Student: The target is an OmpA-like domain-containing protein, with this sequence: MSEGFEMRTRWLAVFVLPLCLAASLQAQQSSSEQEALKRARILRIIGITRGIDSTLKDLGAKVTETEIRIDLAADVLFDFDKADLRPDALPALQKVGEVLKSYPNAPLLIEGHTDSVGNDQYNQQLSERRAASVQRALAALGATNPMTTRGWGETKPFAPNTKPDGSDNPEGRQKNRRVEIVVRKG

The starting minibinder is: MSEKELEKLEKFLKKLAKEIEKKNPEKFGIFENLSNNLPELQKIFKLKDLKIIFDKIYEIIENGKDKTKEEIYEEIESFLLKFLEKEEEKQ

Predicted complex (target, then binder):
Amino acid sequence: MSEGFEMRTRWLAVFVLPLCLAASLQAQQSSSEQEALKRARILRIIGITRGIDSTLKDLGAKVTETEIRIDLAADVLFDFDKADLRPDALPALQKVGEVLKSYPNAPLLIEGHTDSVGNDQYNQQLSERRAASVQRALAALGATNPMTTRGWGETKPFAPNTKPDGSDNPEGRQKNRRVEIVVRKG
Amino acid sequence: MSEKELEKLEKFLKKLAKEIEKKNPEKFGIFENLSNNLPELQKIFKLKDLKIIFDKIYEIIENGKDKTKEEIYEEIESFLLKFLEKEEEKQ
Repeated sequence: MSEGFEMRTRWLAVFVLPLCLAASLQAQQSSSEQEALKRARILRIIGITRGIDSTLKDLGAKVTETEIRIDLAADVLFDFDKADLRPDALPALQKVGEVLKSYPNAPLLIEGHTDSVGNDQYNQQLSERRAASVQRALAALGATNPMTTRGWGETKPFAPNTKPDGSDNPEGRQKNRRVEIVVRKG
Repeated sequence: MSEKELEKLEKFLKKLAKEIEKKNPEKFGIFENLSNNLPELQKIFKLKDLKIIFDKIYEIIENGKDKTKEEIYEEIESFLLKFLEKEEEKQ
């Protein structure tokens, strides 16, 4: 009596109730999914921006409206008198590669520099080969940017190679041994 | 029509970036990196709203000269999420 009627009534209410709830939940899920997607995109955009900013800081990059300038110590990149990249160069070059993903069409100028030890022609050639090695490594890491390389040898010191009294300045020479990467933003 | 308005927005963003570079060069990269993500932001927000959004981002950066970059990123993130929530409530 009550059991049979209650069961059929419960079945009818169960079907009607789940159908109405399913339609409402489906509409709510669709709206909720679109909101969640947009929220996830915001978080992704912010996360990417934070990552680039942190990487630029780690590289000691100087950022202006028109360019990003990164100075890489040659002693990290190369062994003495060598233009082949050390394995220890890879982390720094990977960080540069990550920055370049945000600037895929920006032209790069890659400039090699030496200290004053050795003759001018030798240092010119070494600086040119070192810039070319960095270019090849960035390309191998996936950089698609137009790249120009240049060697300056010892002619553009960042710091004095000698002290005022004429004696050697090893700290200045170390700063002069570098590869500069200039990202021209346009 | 939309192409012209996008060009106006991009010109406006470059103007703001130059002002940030002069006034708060340490935080310039935040604005530039977000501007580089304009195509992704267009998937979330209408073009007319993007001008308002970047004007507010500029204010957050300029008012945050004494704040860390992380604090500024948190404020920008919170603003964008609240802006999205307001737009959803209007529907």

Tutor: All the structures and outcomes we discuss come from computation, not from experiment.

Student: If the binder carries I44V, is its binding predicted to get stronger?

Tutor: No, predicted binding stays about the same. Ile44, in the binder's second helix, rests against the target's Lys38, Arg41 and Ile42, and valine reaches the same residues. Both side chains are branched and nonpolar, so being one carbon smaller seems to matter little. The starting design remains the baseline.

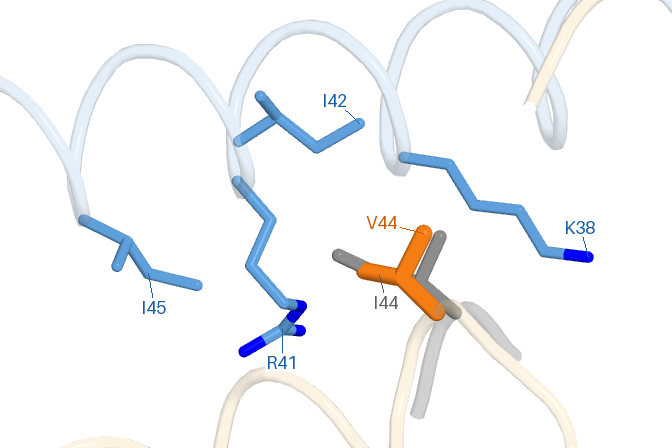
I44V is shown near target Lys38, Arg41, Ile42 and Ile45, with the old side chain gray, the new one orange and the target's residues blue. The close-ups each come from a single predicted structure, whose polar contacts are dashed; the text counts only contacts that most of the models share.

Student: Which way do L34N and Y73Q together shift the expected affinity?

Tutor: Downward; expected affinity drops sharply. Binder Leu34, in helix 2, lies against target Thr49, while Tyr73, in helix 4, covers target Thr49, Arg50 and Asp53. The mutant cannot be placed reliably on the target, so its contacts are unknown. Polar amides may be poor substitutes for the nonpolar surface around Thr49, but neither change can be blamed alone. Both are dropped.

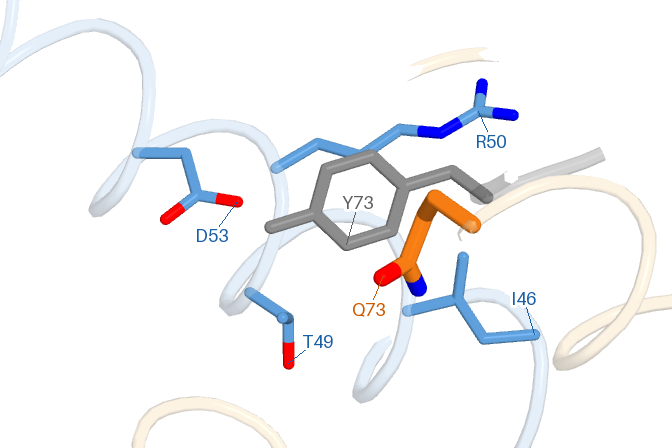
Y73Q is shown with target Ile46, Thr49, Arg50 and Asp53.

Student: Will E32Q let the binder engage the target more strongly in the model?

Tutor: No, it is modelled to engage about as strongly. Glu32, in binder helix 2, has a hydrogen bond to target Tyr103 and a salt bridge to target Lys185. Neutral glutamine loses both, but still touches Lys185 and hydrogen bonds to the backbone of target Glu65. The new bond may offset the losses. The baseline keeps Glu32.

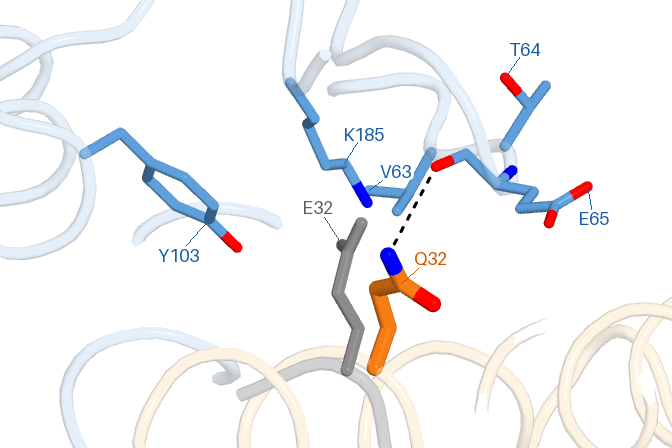
E32Q is shown with target Glu65, Tyr103 and Lys185.

Student: If the binder carries L34Q and E74Q, does computed binding strengthen?

Tutor: No, computed binding weakens greatly, and neither change is kept. In the baseline, binder Leu34 meets target Thr49, and Glu74, in helix 4, only grazes target Arg50. No dependable arrangement emerges for the mutant. Both mutants with a polar residue at 34 fare badly, which suggests that the leucine matters, although each carries a second change.

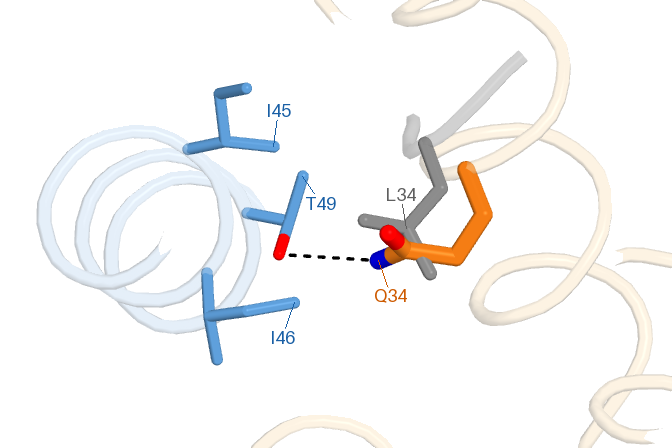
L34Q is shown with target Ile45, Ile46 and Thr49.

Student: Predict the direction in which I44Y shifts affinity.

Tutor: Downward; predicted affinity falls a long way. Binder Ile44 fits against target Lys38, Arg41 and Ile42, whereas the tyrosine mutant has no trustworthy binding position. Since valine is tolerated, a large ring with a polar tip is probably more than this spot accommodates. Ile44 stays.

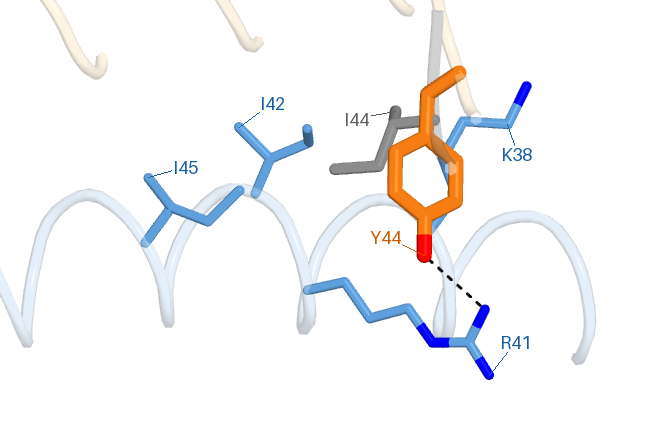
I44Y is shown with target Lys38, Arg41, Ile42 and Ile45.

Student: Is E70N expected to make the binder hold the target more tightly?

Tutor: No, the expected hold is about the same. Glu70, in binder helix 4, forms a salt bridge with target Arg50. With asparagine, that becomes a backbone hydrogen bond, while binder Glu74 takes up a salt bridge to Arg50 and binder Tyr73 gains contact with target Ile46. The neighbouring acid seems to compensate. The baseline is unchanged.

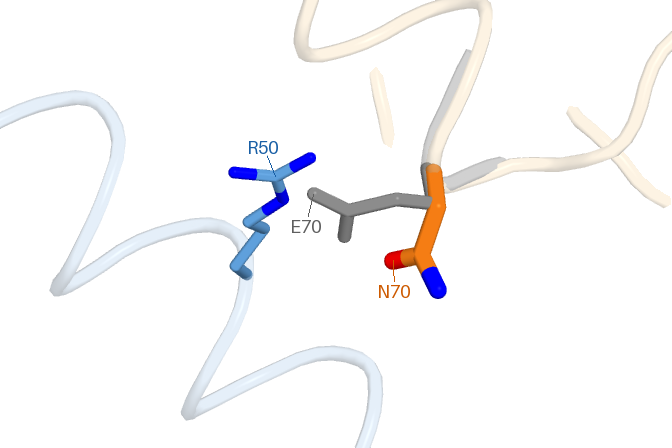
E70N is shown with target Arg50.

Student: With E88D, does modelled binding get stronger?

Tutor: No, modelled binding hardly moves. Glu88, late in binder helix 4, touches target Glu35 and pairs with target Lys38. The shorter aspartate loses that salt bridge and sits near the like charge of Glu35. This costs little, so the pairing probably contributes little. Glu88 stays.

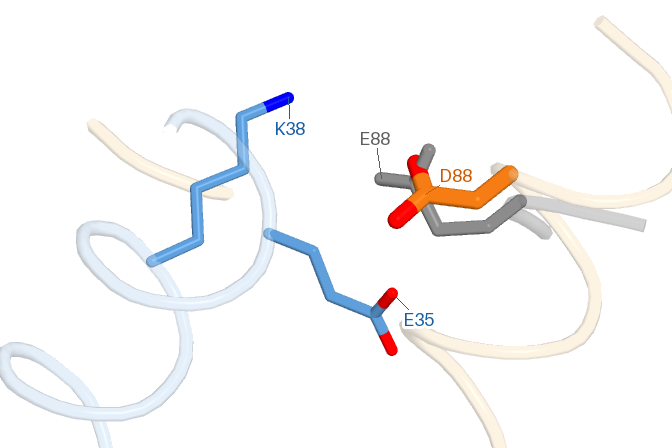
E88D is shown with target Glu35 and Lys38.

Student: In which direction does I44S move predicted affinity?

Tutor: Downward; the predicted loss is large, and the change is discarded. Binder Ile44 offers a nonpolar surface to target Ile42 and the long side chains of Lys38 and Arg41. The serine mutant's placement is too uncertain to read contacts from, but serine is probably too small and polar to do that job.

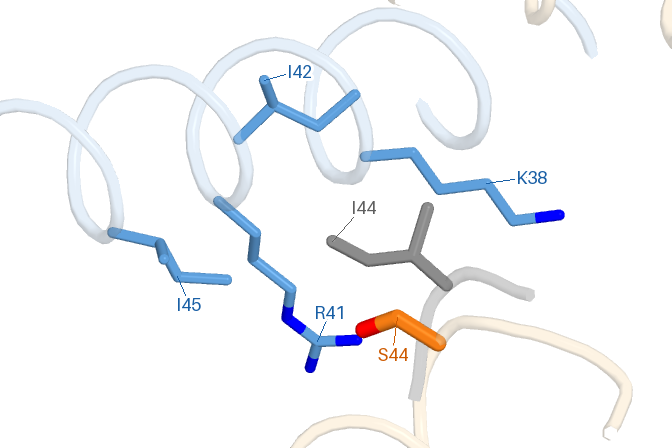
I44S, laid onto the earlier design's pose, is shown with target Lys38, Arg41, Ile42 and Ile45.

Student: Will E32D let the binder engage more strongly, by prediction?

Tutor: Yes, it is predicted to engage more strongly. Binder Asp32 keeps the hydrogen bond to target Tyr103 and the salt bridge to target Lys185, though it loses glutamate's packing against that lysine. These contacts don't explain the gain. Perhaps a shorter acid gives up less freedom to make the same bonds. This mutant becomes the baseline.

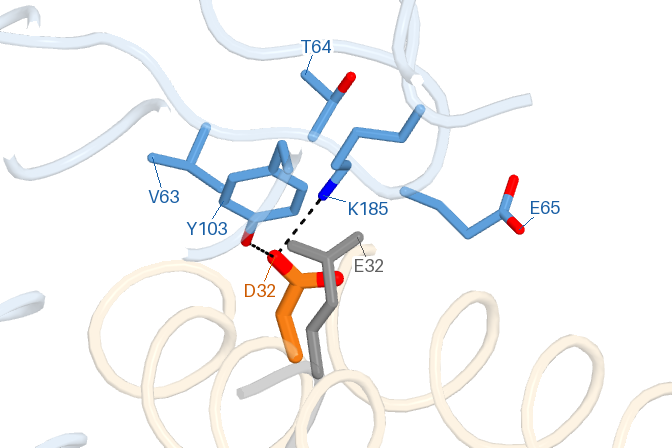
E32D is shown with target Glu65, Tyr103 and Lys185.

Student: If that baseline carries F28Q, does predicted binding improve?

Tutor: No, it is predicted to weaken instead. Phe28, in binder helix 2, spreads its ring across target Val63, Thr64 and Glu65. Glutamine leaves that stretch and merely brushes target Lys185. The binder also loses the hydrogen bonds from Asp32 to target Tyr103 and from Tyr73 to the backbone of target Thr49, and its Glu21 sits near the like charge of target Glu65. The ring may steady its surroundings, and Phe28 is retained.

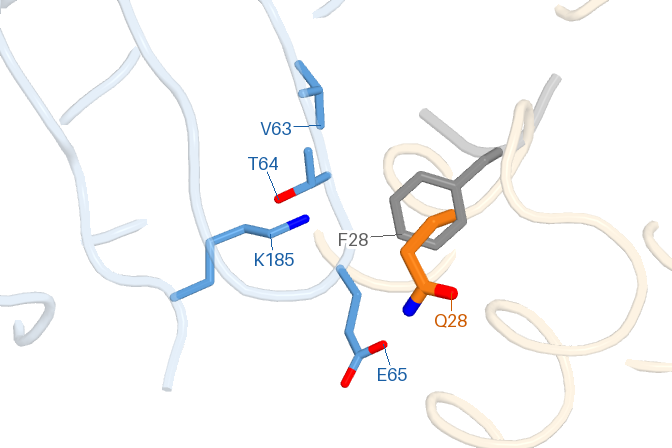
F28Q is shown with target Val63, Thr64, Glu65 and Lys185.

Student: Predict how N33L together with L80M shifts affinity.

Tutor: Upward; computed affinity rises. Asn33, in binder helix 2, touches target Thr49 and Ile52. Leucine keeps those and also reaches target Asp53 and Tyr103. In binder helix 4, Met80 rests on target Ile42 as Leu80 does. Broader nonpolar packing at 33 is a plausible cause, but the changes come together, so the credit can't be assigned. Both join the baseline, despite the loss of binder Tyr73's hydrogen bond to the backbone of target Thr49.

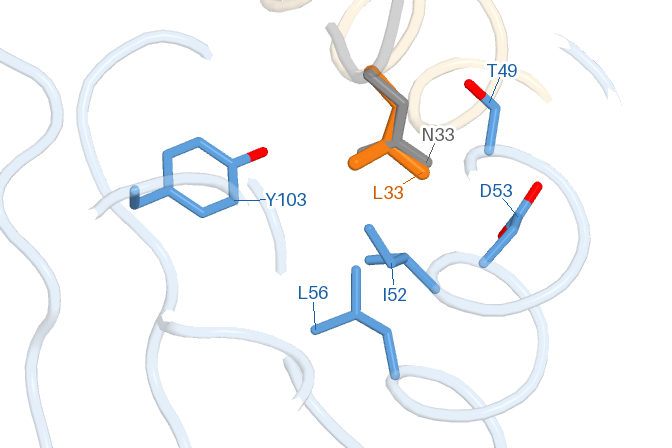
N33L is shown with target Thr49, Ile52, Asp53, Leu56 and Tyr103.

Student: On this baseline, will I44V give stronger modelled engagement?

Tutor: No, modelled engagement is again about as strong. Binder Val44 meets target Lys38, Arg41 and Ile42 just as isoleucine does, so a compact nonpolar side chain seems sufficient in this setting too. The baseline keeps Ile44.

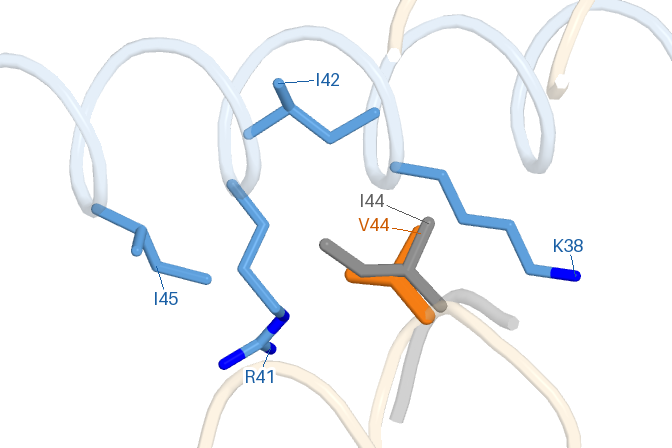
I44V is shown with target Lys38, Arg41, Ile42 and Ile45.

Student: If the binder carries E74D, is binding expected to strengthen?

Tutor: No, it is expected to stay about level. Binder Glu74 scarcely reaches target Arg50, while Asp74 forms a salt bridge with it. That may add little because charged groups give up favorable interactions with water in order to pair. The change isn't carried forward.

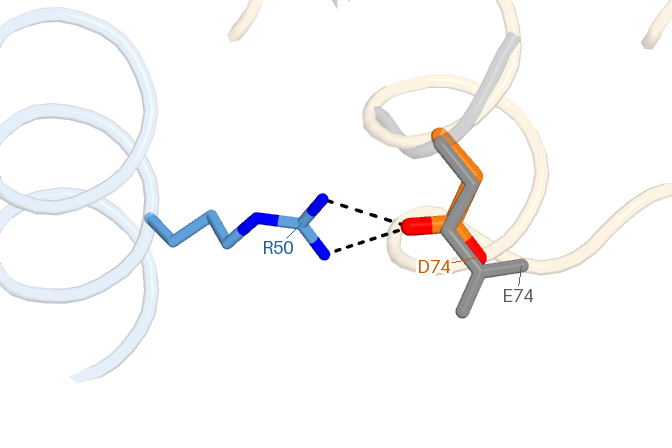
E74D is shown with target Arg50.

Student: Which way does Y73L move computed affinity?

Tutor: Neither way; computed affinity is about unchanged. Binder Tyr73 lies over target Thr49, Arg50 and Asp53 and hydrogen bonds to Asp53. Leucine keeps Thr49 and Arg50 but trades Asp53 for target Ile46, and binder Asn37 loses touch with target Ile45. Nonpolar bulk here may matter more than the hydroxyl. Tyr73 remains.

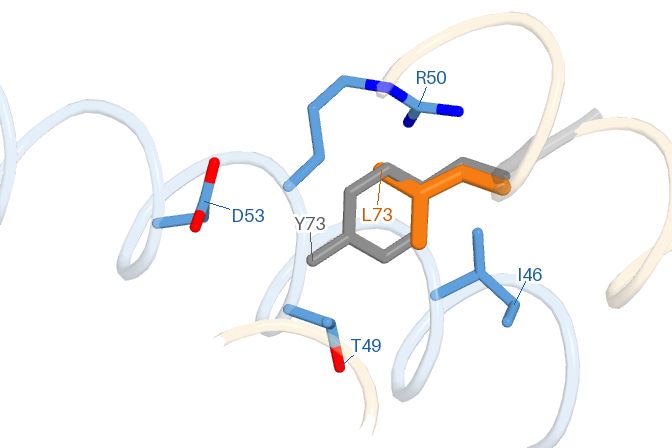
Y73L is shown with target Ile46, Thr49, Arg50 and Asp53.

Student: Is L81M predicted to let the binder engage more strongly?

Tutor: No, the prediction is for similar strength. Leu81, in binder helix 4, sits against target Arg39 and Ile42, and methionine extends to target Leu43 as well. Its extra reach may be offset by the cost of ordering a more flexible side chain. Leu81 stays.

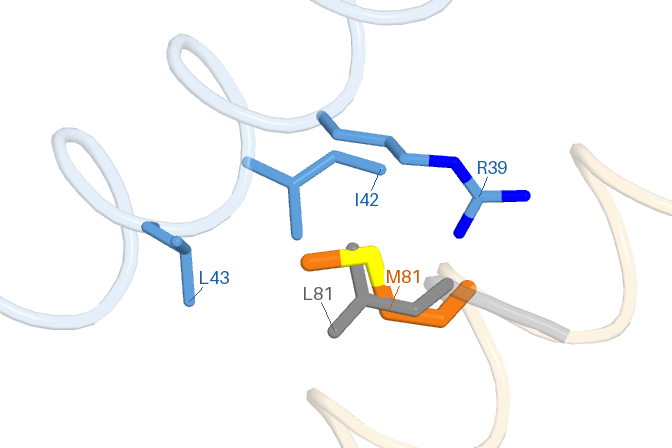
L81M is shown with target Arg39, Ile42 and Leu43.

Student: If the binder carries G29S, does modelled binding get stronger?

Tutor: Yes, modelled binding strengthens. Gly29, in binder helix 2, makes only faint contact with target Asp53, whereas serine hydrogen bonds to it. A small hydroxyl group suits a nearby carboxylate, and replacing glycine may also steady the helix. Ser29 enters the baseline.

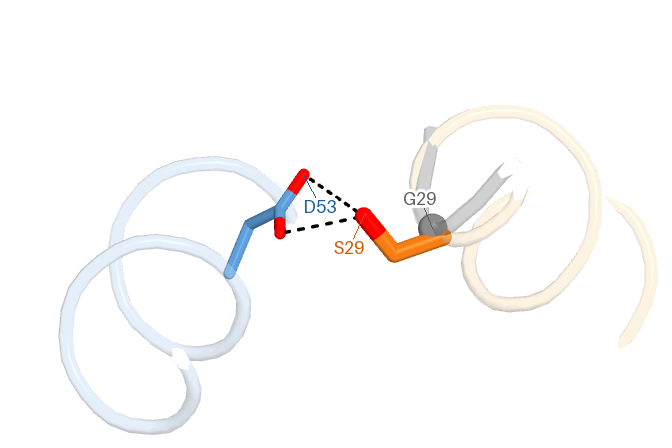
G29S is shown with target Asp53.

Student: Predict the direction in which K43G with L81F shifts affinity.

Tutor: Downward; predicted affinity drops steeply. Binder Lys43, in helix 2, sits near the like charge of target Arg41, and binder Leu81 lies against target Arg39 and Ile42. The mutant yields no reliable complex to inspect. Glycine would remove that repulsion but may loosen the helix, and phenylalanine may be too bulky where leucine and methionine fit. Either or both could be responsible, and neither is kept.

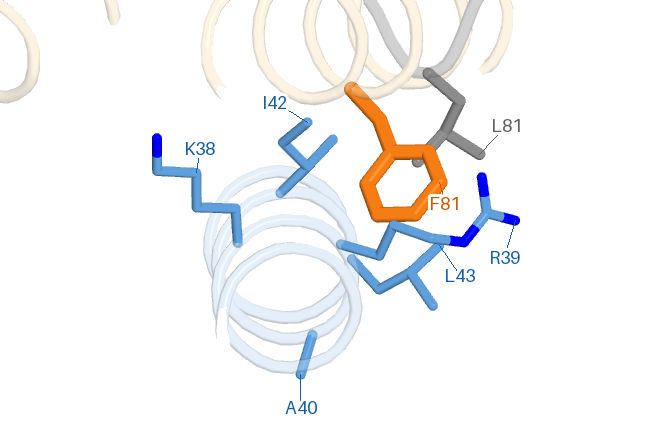
L81F, laid onto the earlier design's pose, is shown with target Arg39, Ile42 and Leu43.

Student: Which design comes out best overall?

Tutor: The one carrying G29S, E32D, N33L and L80M. It is predicted to bind far better than the starting design, and its interface is modelled with confidence. Its sequence is: MSEKELEKLEKFLKKLAKEIEKKNPEKFSIFDLLSNNLPELQKIFKLKDLKIIFDKIYEIIENGKDKTKEEIYEEIESFMLKFLEKEEEKQ

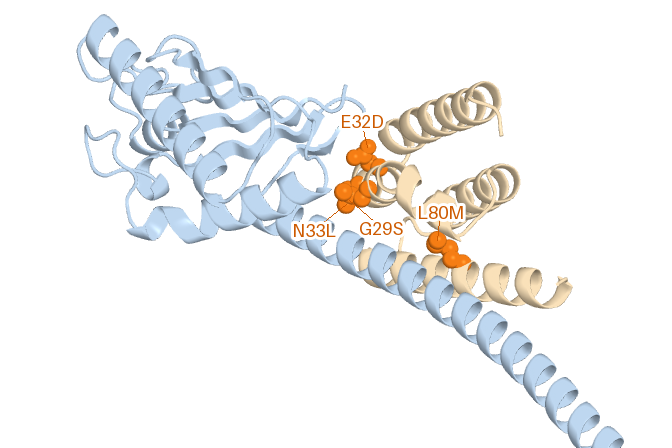
The whole final complex is shown with the target pale blue, the binder pale orange and the side chains that differ from the start as orange spheres.

Student: What does this target want from a binder?

Tutor: The predictions favor nonpolar side chains from binder helices 2 and 4 along the target's helical surface at Ile42, Ile45, Ile46 and Thr49. On the binder, that means isoleucine or valine at 44, leucine or methionine at 81, tyrosine or leucine at 73, and probably leucine at 34. Leu33 and Met80 are favored as a pair. The predictions also favor binder Phe28 against target Val63 to Glu65, a small hydrogen bond donor, serine, at 29 for target Asp53, and aspartate at 32 for target Tyr103 and Lys185.

They argue against tyrosine or serine at binder position 44 and glutamine at 28. They also disfavor polar amides at 34 combined with glutamine at 73 or 74, and glycine at 43 combined with phenylalanine at 81. Rearranging the salt bridges at binder positions 70, 74 and 88 makes little predicted difference.